# Tuning an antibody against a Bacteroidota lipoprotein-sorting protein

The target, an outer membrane lipoprotein-sorting protein from Bacteroidota: MKFLNISSLYGITFLFFSTICSGQSTDLKLKKLTERTKKSMQLDYILEKEESCDLNNDQKKDVILVYKPKNIDKELESLDTPVILLLSQNNDYIKLSNSNILYSYIPDNSVLENNLVTKNEYFTLEQTEGNGSNKRKTYITFKFEKGSKQLLLSKYGIETSFPGKNKIVTKTQLFSIKDFGKIKFEDFNTETISSLVK

The starting binder, an antibody Fv: VH: EVQLVESGAEVKKPGSSVKVSCKASGGTFSNGIISWVRQAPGQGLEWMGRIVPLFGGTRYAQKFQGRVTITADESTSTAYMELSSLRSEDTAVYYCARSETLRHSSGMEYWGQGTTVTVSS VL: QSALTQPASVSGSLGQSVTISCTGTSSDFGSRYYVSWYQQHPGKAPNLMIYDTNRASGVSNRFSGSKSGNTASLTISGLQAEDEADYYCSSLDEKNQRVFGGGTKLTVL

The two are predicted to dock like this:
């Protein structure tokens, strides 16, 4: 079976599978840290997505947690969408977080869905925004870099869909390190990246 | 009862950095919002940024982007604000302030006593 | 400039009422954003008086907050000498960044 010519964003991988990870074991330290993290977050946040994968190729699972705020009404300043990473490093675990990656769920905004896809040392955060027939999907891919031991932005993609004459028209923009430079996971900011890739 | 105690006054030269601390007591540190607000002599209040200690989520006012770094240490219940590349216009009183819950972000209920930073040659 | 506009000063006599206005630039200011009010005496940290339309803990019922359209208001009834202070409103701007109004000096005559 031949596939249609898929968008150049990452055509062969993101349309036909959700997550591909090796079957690494979960150690007790990660399990306890994950449960402690979830317990501390649950007062004000809902766990929207969770994936486990060996991101740094050390044969130990790492954990990615995507949260949304419990209350999305008029309490605007606290409406972060934190992404938390529990990463194995040097026989221990570190916690990285960033709440400036995904646009917040707030009243009257158009955020429809957040997704998390993992593949080996990569993970992609996907956010769909829209109203009726007009949709925008943002793809934000991070990769662990073995040399520096940092999670870096690998790809940034925007897919815009709108009605055409007889079909949905889709436009795709893809950006790489040559466009935005070296950006660490903890330094990514969706407001800043939008200016850089214009 | 929440209390915020800031570090002492500082005199700095232009081009240097200052790091002000804000120690919280009497409440749960991690699930609040710690904001930094400054006030130059004879001027109004100016929001600089904030941190959510629970996950280290920061936001900075655009005016200070690139010069300000806000951090928190849960183990000591202390937040920090570091302002770099100081100029005379940065002479001000620097306040930390805390909101009790994330959902009540419109109200900074608790304030530190303020830290005077003087930038002069 | 601040996105929130306050009068530079207001005055009132002992026992009277005054109202301090805070006007936003966004058409959805009053419906989307909470407005808070702070009192500041000389040499002191600000003190939260009102968050949205609710009094902060321990604040006299002489203080009340309201909002309508693009304007929030702080009303102080039964003015007392200790009400003489600077008053600031605060809210979010269109970029969801916290801002303060320019402040209003209240003089009690």
């Amino acid at each position: 079976m031949k596939f249609l010519n898929i968008s150049s964003l990452y055509g062969i991988t993101f349309l036909f599978f959700s997550t591909i990870c090796s079957g690494q074991s979960t150690d007790l330290k990660l399990k306890k840290l994950t449960e402690r993290t979830k317990k501390s977050m649950q007062l004000d946040y809902i766990l929207e997505k969770e994936e486990s994968c060996d991101l740094n190729n050390d044969q130990k699972k790492d954990v990615i947690l995507v949260y949304k705020p419990k209350n999305i009404d008029k309490e605007l300043e606290s409406l972060d969408t934190p992404v938390i990473l529990l990463l194995s490093q040097n026989n221990d675990y570190i916690k990285l977080s960033n709440s400036n990656i995904l646009y917040s769920y707030i009243p009257d905004n158009s955020v429809l869905e957040n997704n998390l896809v993992t593949k080996n040392e990569y993970f992609t955060l996907e956010q769909t925004e829209g109203n009726g027939s007009n949709k925008r999907k943002t793809y934000i891919t991070f990769k662990f870099e073995k040399g520096s031991k940092q999670l870096l932005l690998s790809k940034y993609g925007i897919e815009t869909s709108f009605p055409g004459k007889n079909k949905i028209v889709t436009k795709t923009q893809l950006f790489s390190i040559k466009d935005f430079g070296k950006i660490k996971f903890e330094d990514f900011n969706t407001e800043t990246i939008s200016s850089l890739v214009k | 009862e929440v209390q915020l105690v800031e570090s002492g006054a500082e005199v700095k030269k232009p081009g240097s950095s200052v790091k002000v601390s804000c120690k919280a007591s009497g409440g749960t540190f991690s699930n609040g919002i710690i904001s930094w607000v400054r006030q130059a002599p004879g001027q109004g209040l100016e929001w600089m940024g904030r941190i959510v200690p629970l996950f280290g989520g920061t936001r900075y006012a655009q005016k200070f982007q690139g010069r300000v770094t806000i951090t928190a240490d849960e183990s000591t219940s202390t937040a920090y604000m570091e302002l770099s590349s100081l100029r005379s216009e940065d002479t001000a009183v620097y306040y930390c302030a805390r909101s009790e819950t994330l959902r009540h972000s419109s109200g900074m209920e608790y304030w530190g006593q303020g830290t005077t930073v003087t930038v002069s040659s | 400039q601040s996105a929130l506009t306050q009068p530079a000063s207001v005055s009132g006599s002992l026992g009277q009422s005054v109202t301090i206005s805070c006007t936003g630039t966004s058409s959805d200011f009053g419906s989307r954003y909470y407005v808070s009010w702070y009192q500041q005496h000389p040499g002191k940290a600000p003190n939260l008086m009102i968050y949205d339309t609710n009094r902060a803990s321990g604040v006299s019922n002489r203080f009340s907050g309201s909002k309508s359209g693009n304007t929030a208001s702080l009303t102080i009834s039964g003015l007392q000498a200790e009400d003489e202070a600077d008053y600031y409103c605060s809210s979010l701007d269109e970029k969801n960044q916290r801002v303060f109004g320019g402040g209003t000096k209240l003089t009690v005559l």

Residues are numbered sequentially along each chain. The structures and binding effects here may be plausible, but all are computed and none is measured.

The site has two main parts. On a largely hydrophobic patch, heavy-chain Leu54 rests against target Ser40 and Met41, while heavy-chain Phe55 sits among target Met41, Tyr45, Asp80, Pro82 and Ser99. Beside it runs an acidic target loop, Lys74 to Asp80. Heavy-chain Arg50 and Arg59 form salt bridges with its Asp80, and light-chain Arg98 with its Glu77.

Each variant is built on the best design so far, the template, and compared with it.

## The hydrophobic patch and target Glu77

How does heavy-chain Leu54Phe/light-chain Arg98Gln alter recognition of the target? Predicted recognition worsens sharply. The pair enlarges a CDR-H2 side chain beside target Met41 and removes the CDR-L3 charge facing target Glu77. No reliable bound structure emerges, so this variant alone cannot tell us which change matters.

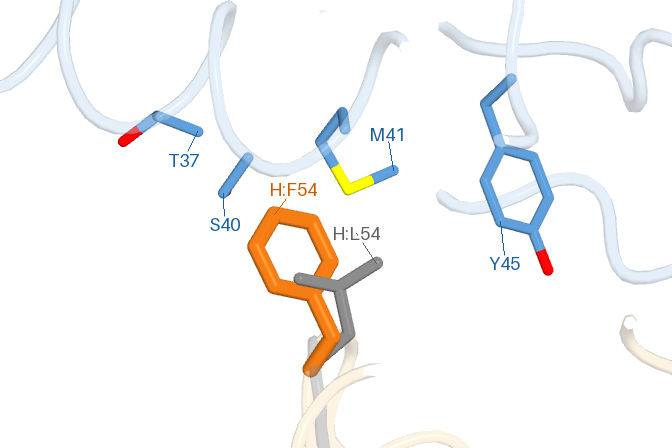
Heavy-chain Leu54Phe laid onto the template's pose, with the old side chain gray, the new one orange, and target Thr37, Ser40, Met41 and Tyr45 blue. In every panel, a dashed line is a polar contact in that particular model; the discussion ignores those that don't recur across predictions.

How does heavy-chain Leu54Phe/light-chain Ala56Pro compare with the template? It probably matches it, and is not kept. The phenylalanine retains target Ser40 and Met41, reaches Thr37 and Ile84, and hydrogen-bonds through its backbone to target Lys95. Light-chain position 56, in CDR-L2, has no lasting contact either way. The ring seems tolerated, which casts suspicion on Arg98Gln in the previous variant.

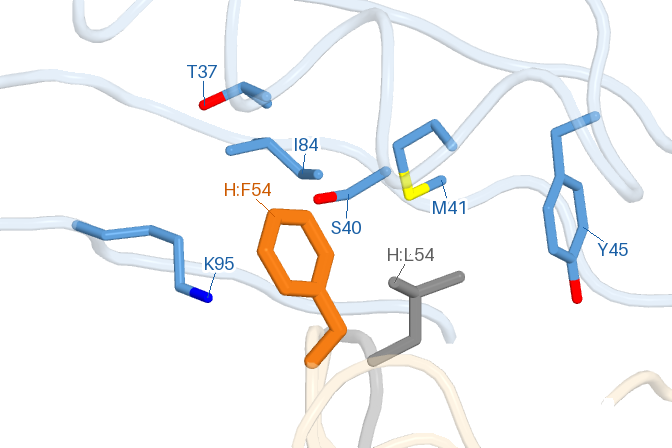
Heavy-chain Leu54Phe with target Thr37, Ser40, Met41, Tyr45, Ile84 and Lys95.

What would you expect from light-chain Arg98Asn alone? Expect weaker binding. The short, neutral asparagine only grazes target Glu77, where arginine makes a salt bridge, and heavy-chain Arg50 loses its hydrogen bond to the same glutamate's backbone. A long, positive side chain at position 98 apparently helps hold the acidic loop in place.

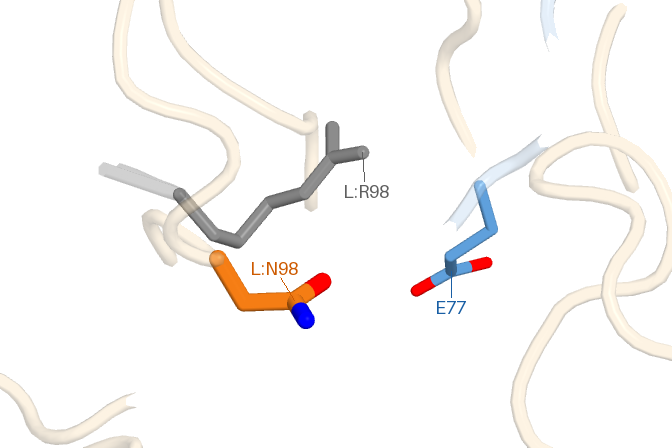
Light-chain Arg98Asn with target Glu77.

## Around the acidic loop

Does the heavy-chain Asn31Lys/light-chain Tyr33Trp variant lose affinity? No, predicted affinity is about the same, and the template stays. In CDR-H1, lysine gives up a faint contact with target Asp44; in CDR-L1, tryptophan loses the tyrosine's contact with target Leu76. Other contacts come and go, including a new salt bridge from heavy-chain Arg103 to target Asp73, so gains may offset losses.

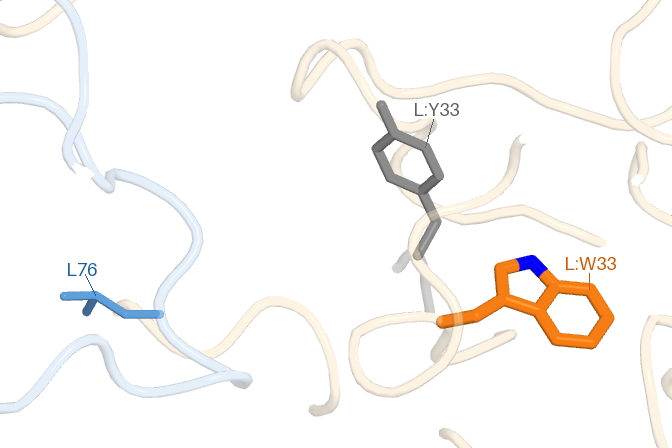
Light-chain Tyr33Trp with target Leu76.

Would light-chain Glu94Lys tighten or loosen the grip? It is predicted to tighten it, and this variant becomes the template. Neither side chain at this CDR-L3 position holds a steady target contact. Heavy-chain Ile33 now meets target Glu77 while other loop contacts disappear, so the contacts offer no clear explanation. Swapping a negative charge for a positive one may simply suit an acidic surface.

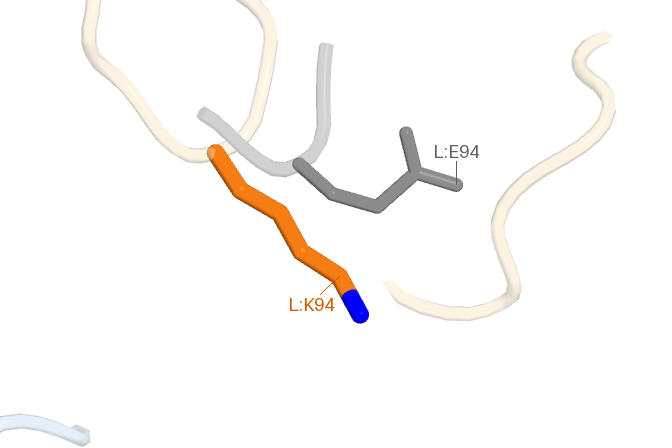
Light-chain Glu94Lys, with no target residue near enough to draw.

How does heavy-chain His104Ser/light-chain Gln97Arg change recognition? Predicted recognition improves, and both substitutions join the template. The CDR-H3 histidine only skims target Glu75 and Leu76. Serine hydrogen-bonds to the backbone of target Lys74, pairs backbone to backbone with Glu75 and lies against Glu77. A small residue may let the loops approach more closely. The new CDR-L3 arginine makes no steady contact but adds positive charge, so either substitution could contribute.

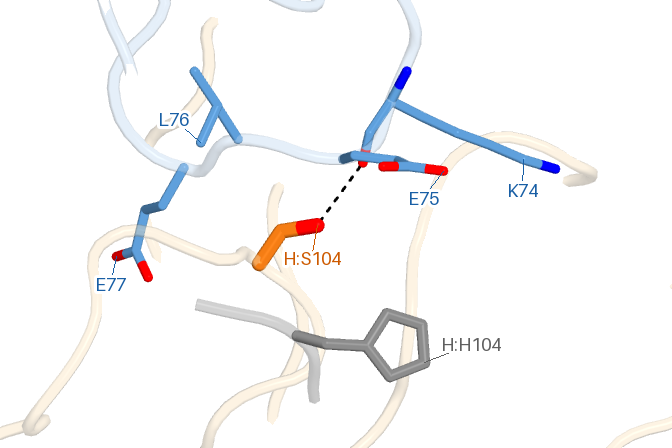
Heavy-chain His104Ser with target Lys74, Glu75, Leu76 and Glu77, the old binder laid onto the new pose.

## The CDR-H2 turn and CDR-H3

How does heavy-chain Gly57Asn/Ser104Phe measure up to the template? It probably falls far short. Gly57 lies at the edge of target Asp80 and Ser99, and heavy-chain Ser104 against the acidic loop's backbone. Both substitutions add bulk where space may be scarce, but without a dependable model of the complex, crowding remains a guess.

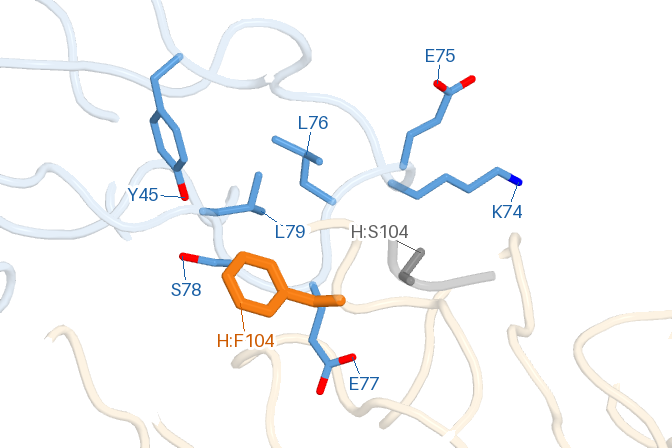
Heavy-chain Ser104Phe laid onto the template's pose, with target Tyr45 and Lys74 through Leu79.

What should we expect from heavy-chain Val52Ile/Gly56Ser? Stronger binding, probably, and both are carried forward. Valine just reaches target Ser78, whereas isoleucine also brushes Tyr45, Glu77 and Asp80. Position 56 stays in slight contact with target Ser97. Farther away, light-chain Lys95 gains a salt bridge to target Glu191 and light-chain Tyr34 meets target Lys74, while heavy-chain Ser104 leaves target Glu77. The benefit may come from a small reseating of the whole Fv.

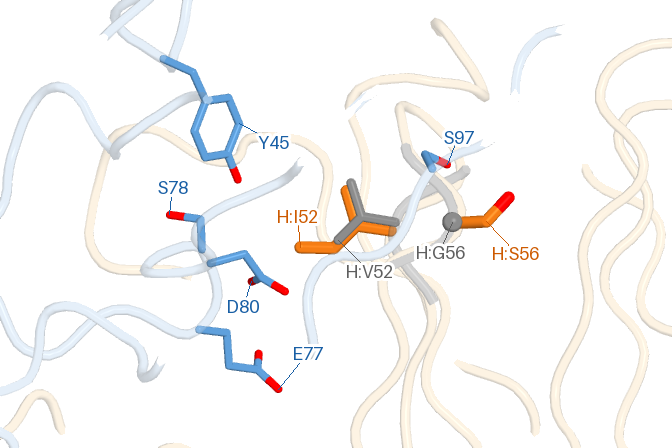
Heavy-chain Val52Ile/Gly56Ser with target Tyr45, Glu77, Ser78, Asp80 and Ser97.

## The light-chain side of the loop

Does heavy-chain Ser104Val/light-chain Leu92His cost affinity? Yes, computed affinity falls. The serine by now only grazes target Leu76, and valine makes fuller contact, with target Glu77 and Leu79. In CDR-L3, however, histidine trades the leucine's hold on target Leu76 and Glu77 for Leu79, and light-chain Arg98 loses its salt bridge. That loss may outweigh the new packing.

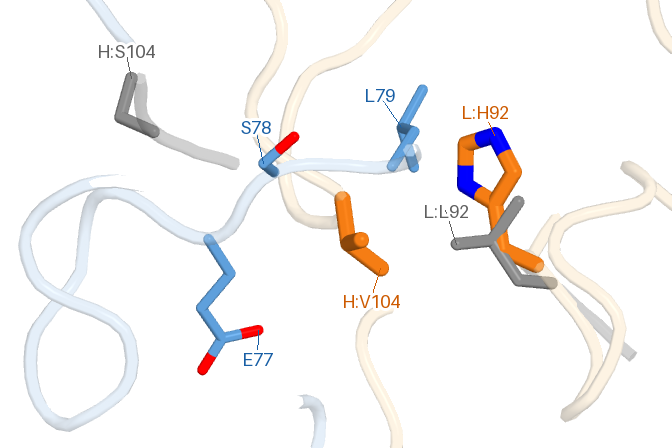
Heavy-chain Ser104Val/light-chain Leu92His with target Glu77, Ser78 and Leu79, the old binder laid onto the new pose.

Would light-chain Tyr33Phe make the grip tighter or looser? Neither, likely, so tyrosine stays. Without its hydroxyl, the ring no longer rests on target Glu75, but neighbouring light-chain Arg32 gains hydrogen bonds to the backbone of target Lys74 and Leu76. Together with the tryptophan variant, this suggests that the choice of aromatic here matters little.

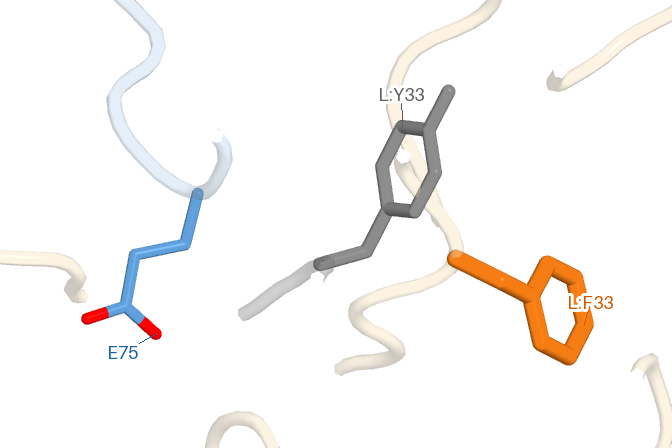
Light-chain Tyr33Phe with target Glu75.

## Facing target Tyr45 and Asp80

What does heavy-chain Gly57Arg do to recognition? It is predicted to become far worse. Glycine sits lightly against target Asp80 and Ser99; with arginine, no convincing bound arrangement is found, despite the nearby acid. Both variants that replace this glycine fare badly, suggesting that the turn needs its small size or backbone flexibility.

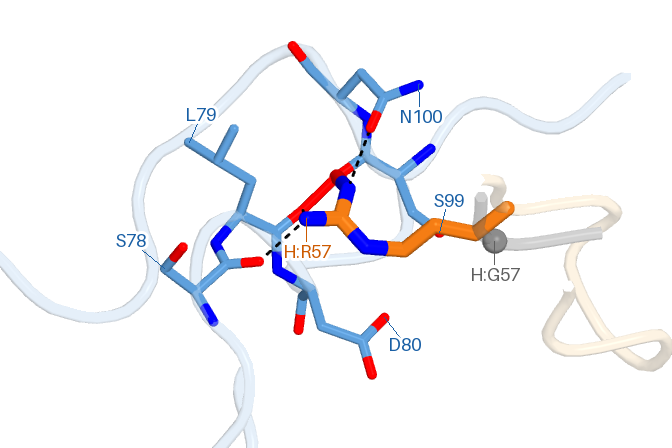
Heavy-chain Gly57Arg with target Ser78, Leu79, Asp80, Ser99 and Asn100.

How does heavy-chain Leu54Phe/Leu102Gln fare against the template? It probably underperforms it. Phenylalanine again reaches target Thr37 and Lys95, but gives up target Tyr45. In CDR-H3, glutamine exchanges the leucine's packing against target Asp44 and Ser78 for hydrogen bonds with Tyr45 and the Glu77 backbone. The light-chain salt bridge to target Glu191 also goes. Since Leu54Phe seems tolerated on an earlier template, Leu102Gln is the likelier cause, though it is not tested alone.

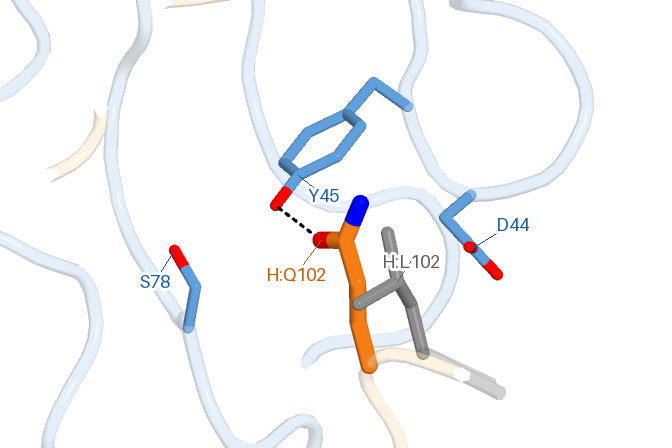
Heavy-chain Leu102Gln with target Asp44, Tyr45 and Ser78.

What would you expect of heavy-chain Arg50Lys/Ser105Gln? Expect much weaker binding. Lysine keeps the positive charge and the hydrogen bond to the target Glu77 backbone, but its salt bridge moves from target Asp80 to Glu77. Glutamine, in CDR-H3, loses only a glancing contact with target Leu76. Arginine's reach and broad charged tip may be needed to engage Asp80, although the glutamine could share the blame.

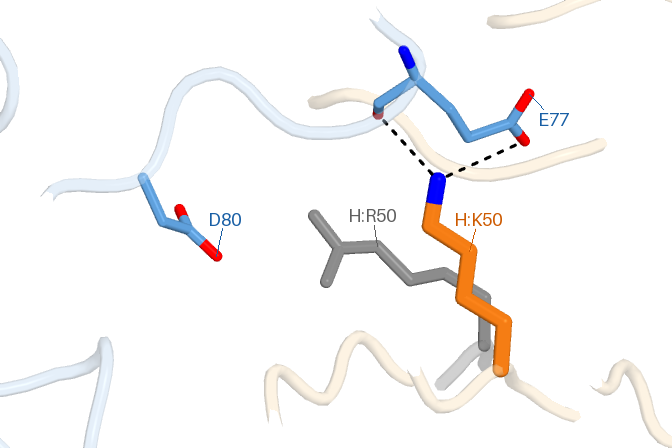
Heavy-chain Arg50Lys with target Glu77 and Asp80.

Does the heavy-chain Arg59Pro/light-chain Leu92Arg variant lose affinity? Yes, the predicted loss is large. Arg59 forms a salt bridge with target Asp80 and hydrogen-bonds to target Asn100 and Ser104; proline's side chain can do neither and may distort the backbone. Meanwhile, a long, charged residue replaces the leucine against target Leu76 and Glu77. The complex cannot be modelled with confidence, and either change could be responsible.

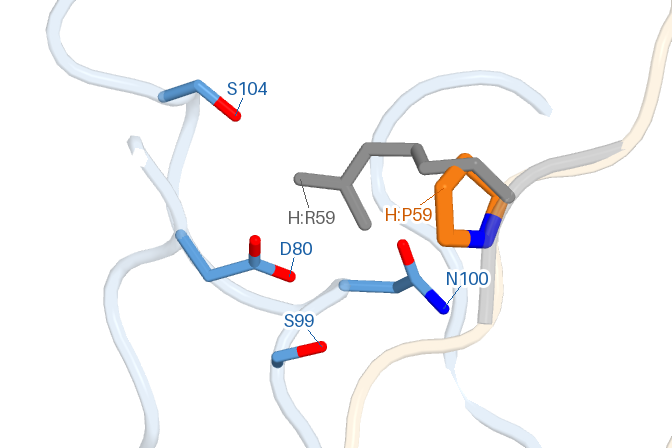
Heavy-chain Arg59Pro laid onto the template's pose, with target Asp80, Ser99, Asn100 and Ser104.

Would heavy-chain Ser35Thr/Arg50Leu tighten or loosen the hold? It is predicted to loosen it greatly. Threonine, in CDR-H1, drops a marginal contact with target Glu77. Leucine loses both the salt bridge to target Asp80 and the hydrogen bond to the Glu77 backbone. A new salt bridge between light-chain Lys94 and target Asp108 does not rescue the variant. As with lysine at position 50, the broken link to Asp80 is a plausible cause.

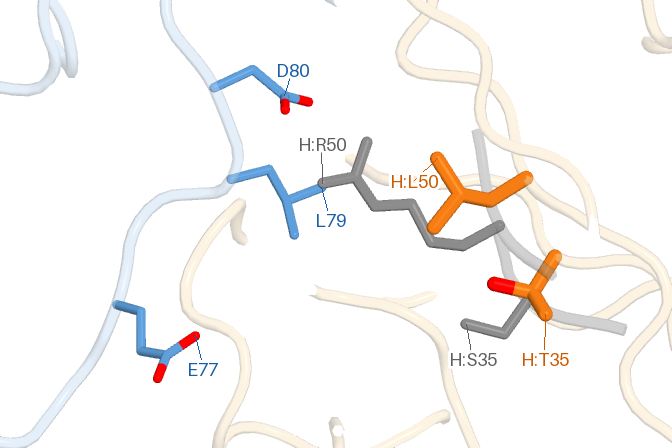
Heavy-chain Ser35Thr/Arg50Leu with target Glu77, Leu79 and Asp80.

How does heavy-chain Phe55Asn/light-chain Leu92Asn affect recognition? Modelled recognition is much worse. Asn55 still touches target Met41 and Pro82, but hydrogen-bonds to target Tyr45 and Ser99 where the ring packed against them. Asn92 likewise replaces packing against target Leu76 and Glu77 with a hydrogen bond to Glu77. Polar groups must shed water to make such bonds, so these probably cannot repay the lost hydrophobic burial.

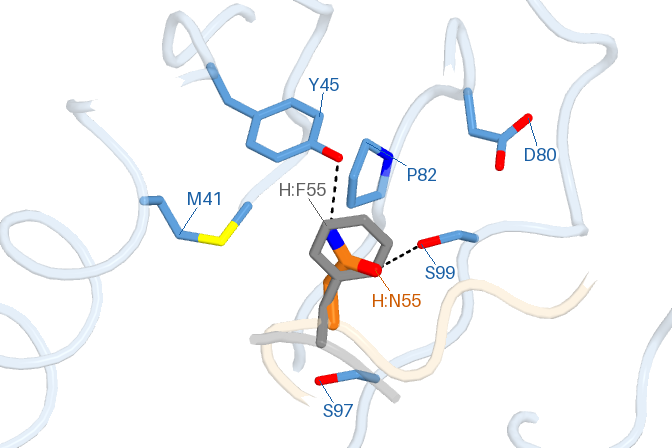
Heavy-chain Phe55Asn with target Met41, Tyr45, Asp80, Pro82, Ser97 and Ser99.

## The whole interface

The best design carries heavy-chain Val52Ile/Gly56Ser/His104Ser and light-chain Glu94Lys/Gln97Arg. It is predicted to be far better than the start, with a confidently modelled interface.

Its sequence: VH: EVQLVESGAEVKKPGSSVKVSCKASGGTFSNGIISWVRQAPGQGLEWMGRIIPLFSGTRYAQKFQGRVTITADESTSTAYMELSSLRSEDTAVYYCARSETLRSSSGMEYWGQGTTVTVSS VL: QSALTQPASVSGSLGQSVTISCTGTSSDFGSRYYVSWYQQHPGKAPNLMIYDTNRASGVSNRFSGSKSGNTASLTISGLQAEDEADYYCSSLDKKNRRVFGGGTKLTVL

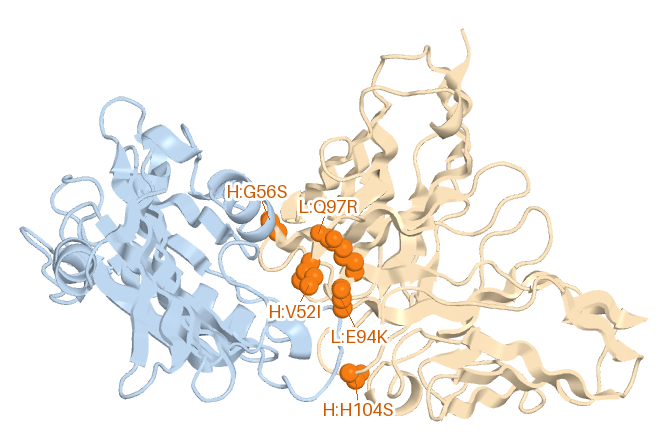
The final complex, with the target pale blue, the binder pale orange and the side chains that differ from the start as orange spheres.

The predictions favor arginines at the acidic loop: heavy-chain Arg50 and Arg59 for target Asp80, and light-chain Arg98 for target Glu77. They also favor hydrophobic side chains alongside them: heavy-chain Phe55 on the patch around target Met41, heavy-chain Leu102 by target Asp44 and Ser78, and light-chain Leu92 against target Leu76 and Glu77. Of these, only Arg98 is tested alone; the rest are inferred from paired substitutions.

The predicted gains come from around this core. They favor positive charge on the CDR-L3 rim, most clearly light-chain Lys94, along with a small serine at heavy-chain 104 and the modestly larger heavy-chain Ile52/Ser56 pair. Other aromatics at light-chain 33, or phenylalanine at heavy-chain 54, bring no evident benefit.

The predictions argue against replacing heavy-chain Gly57, putting larger hydrophobic residues at heavy-chain 104, swapping core packing for hydrogen bonds, or assuming that lysine can stand in for arginine.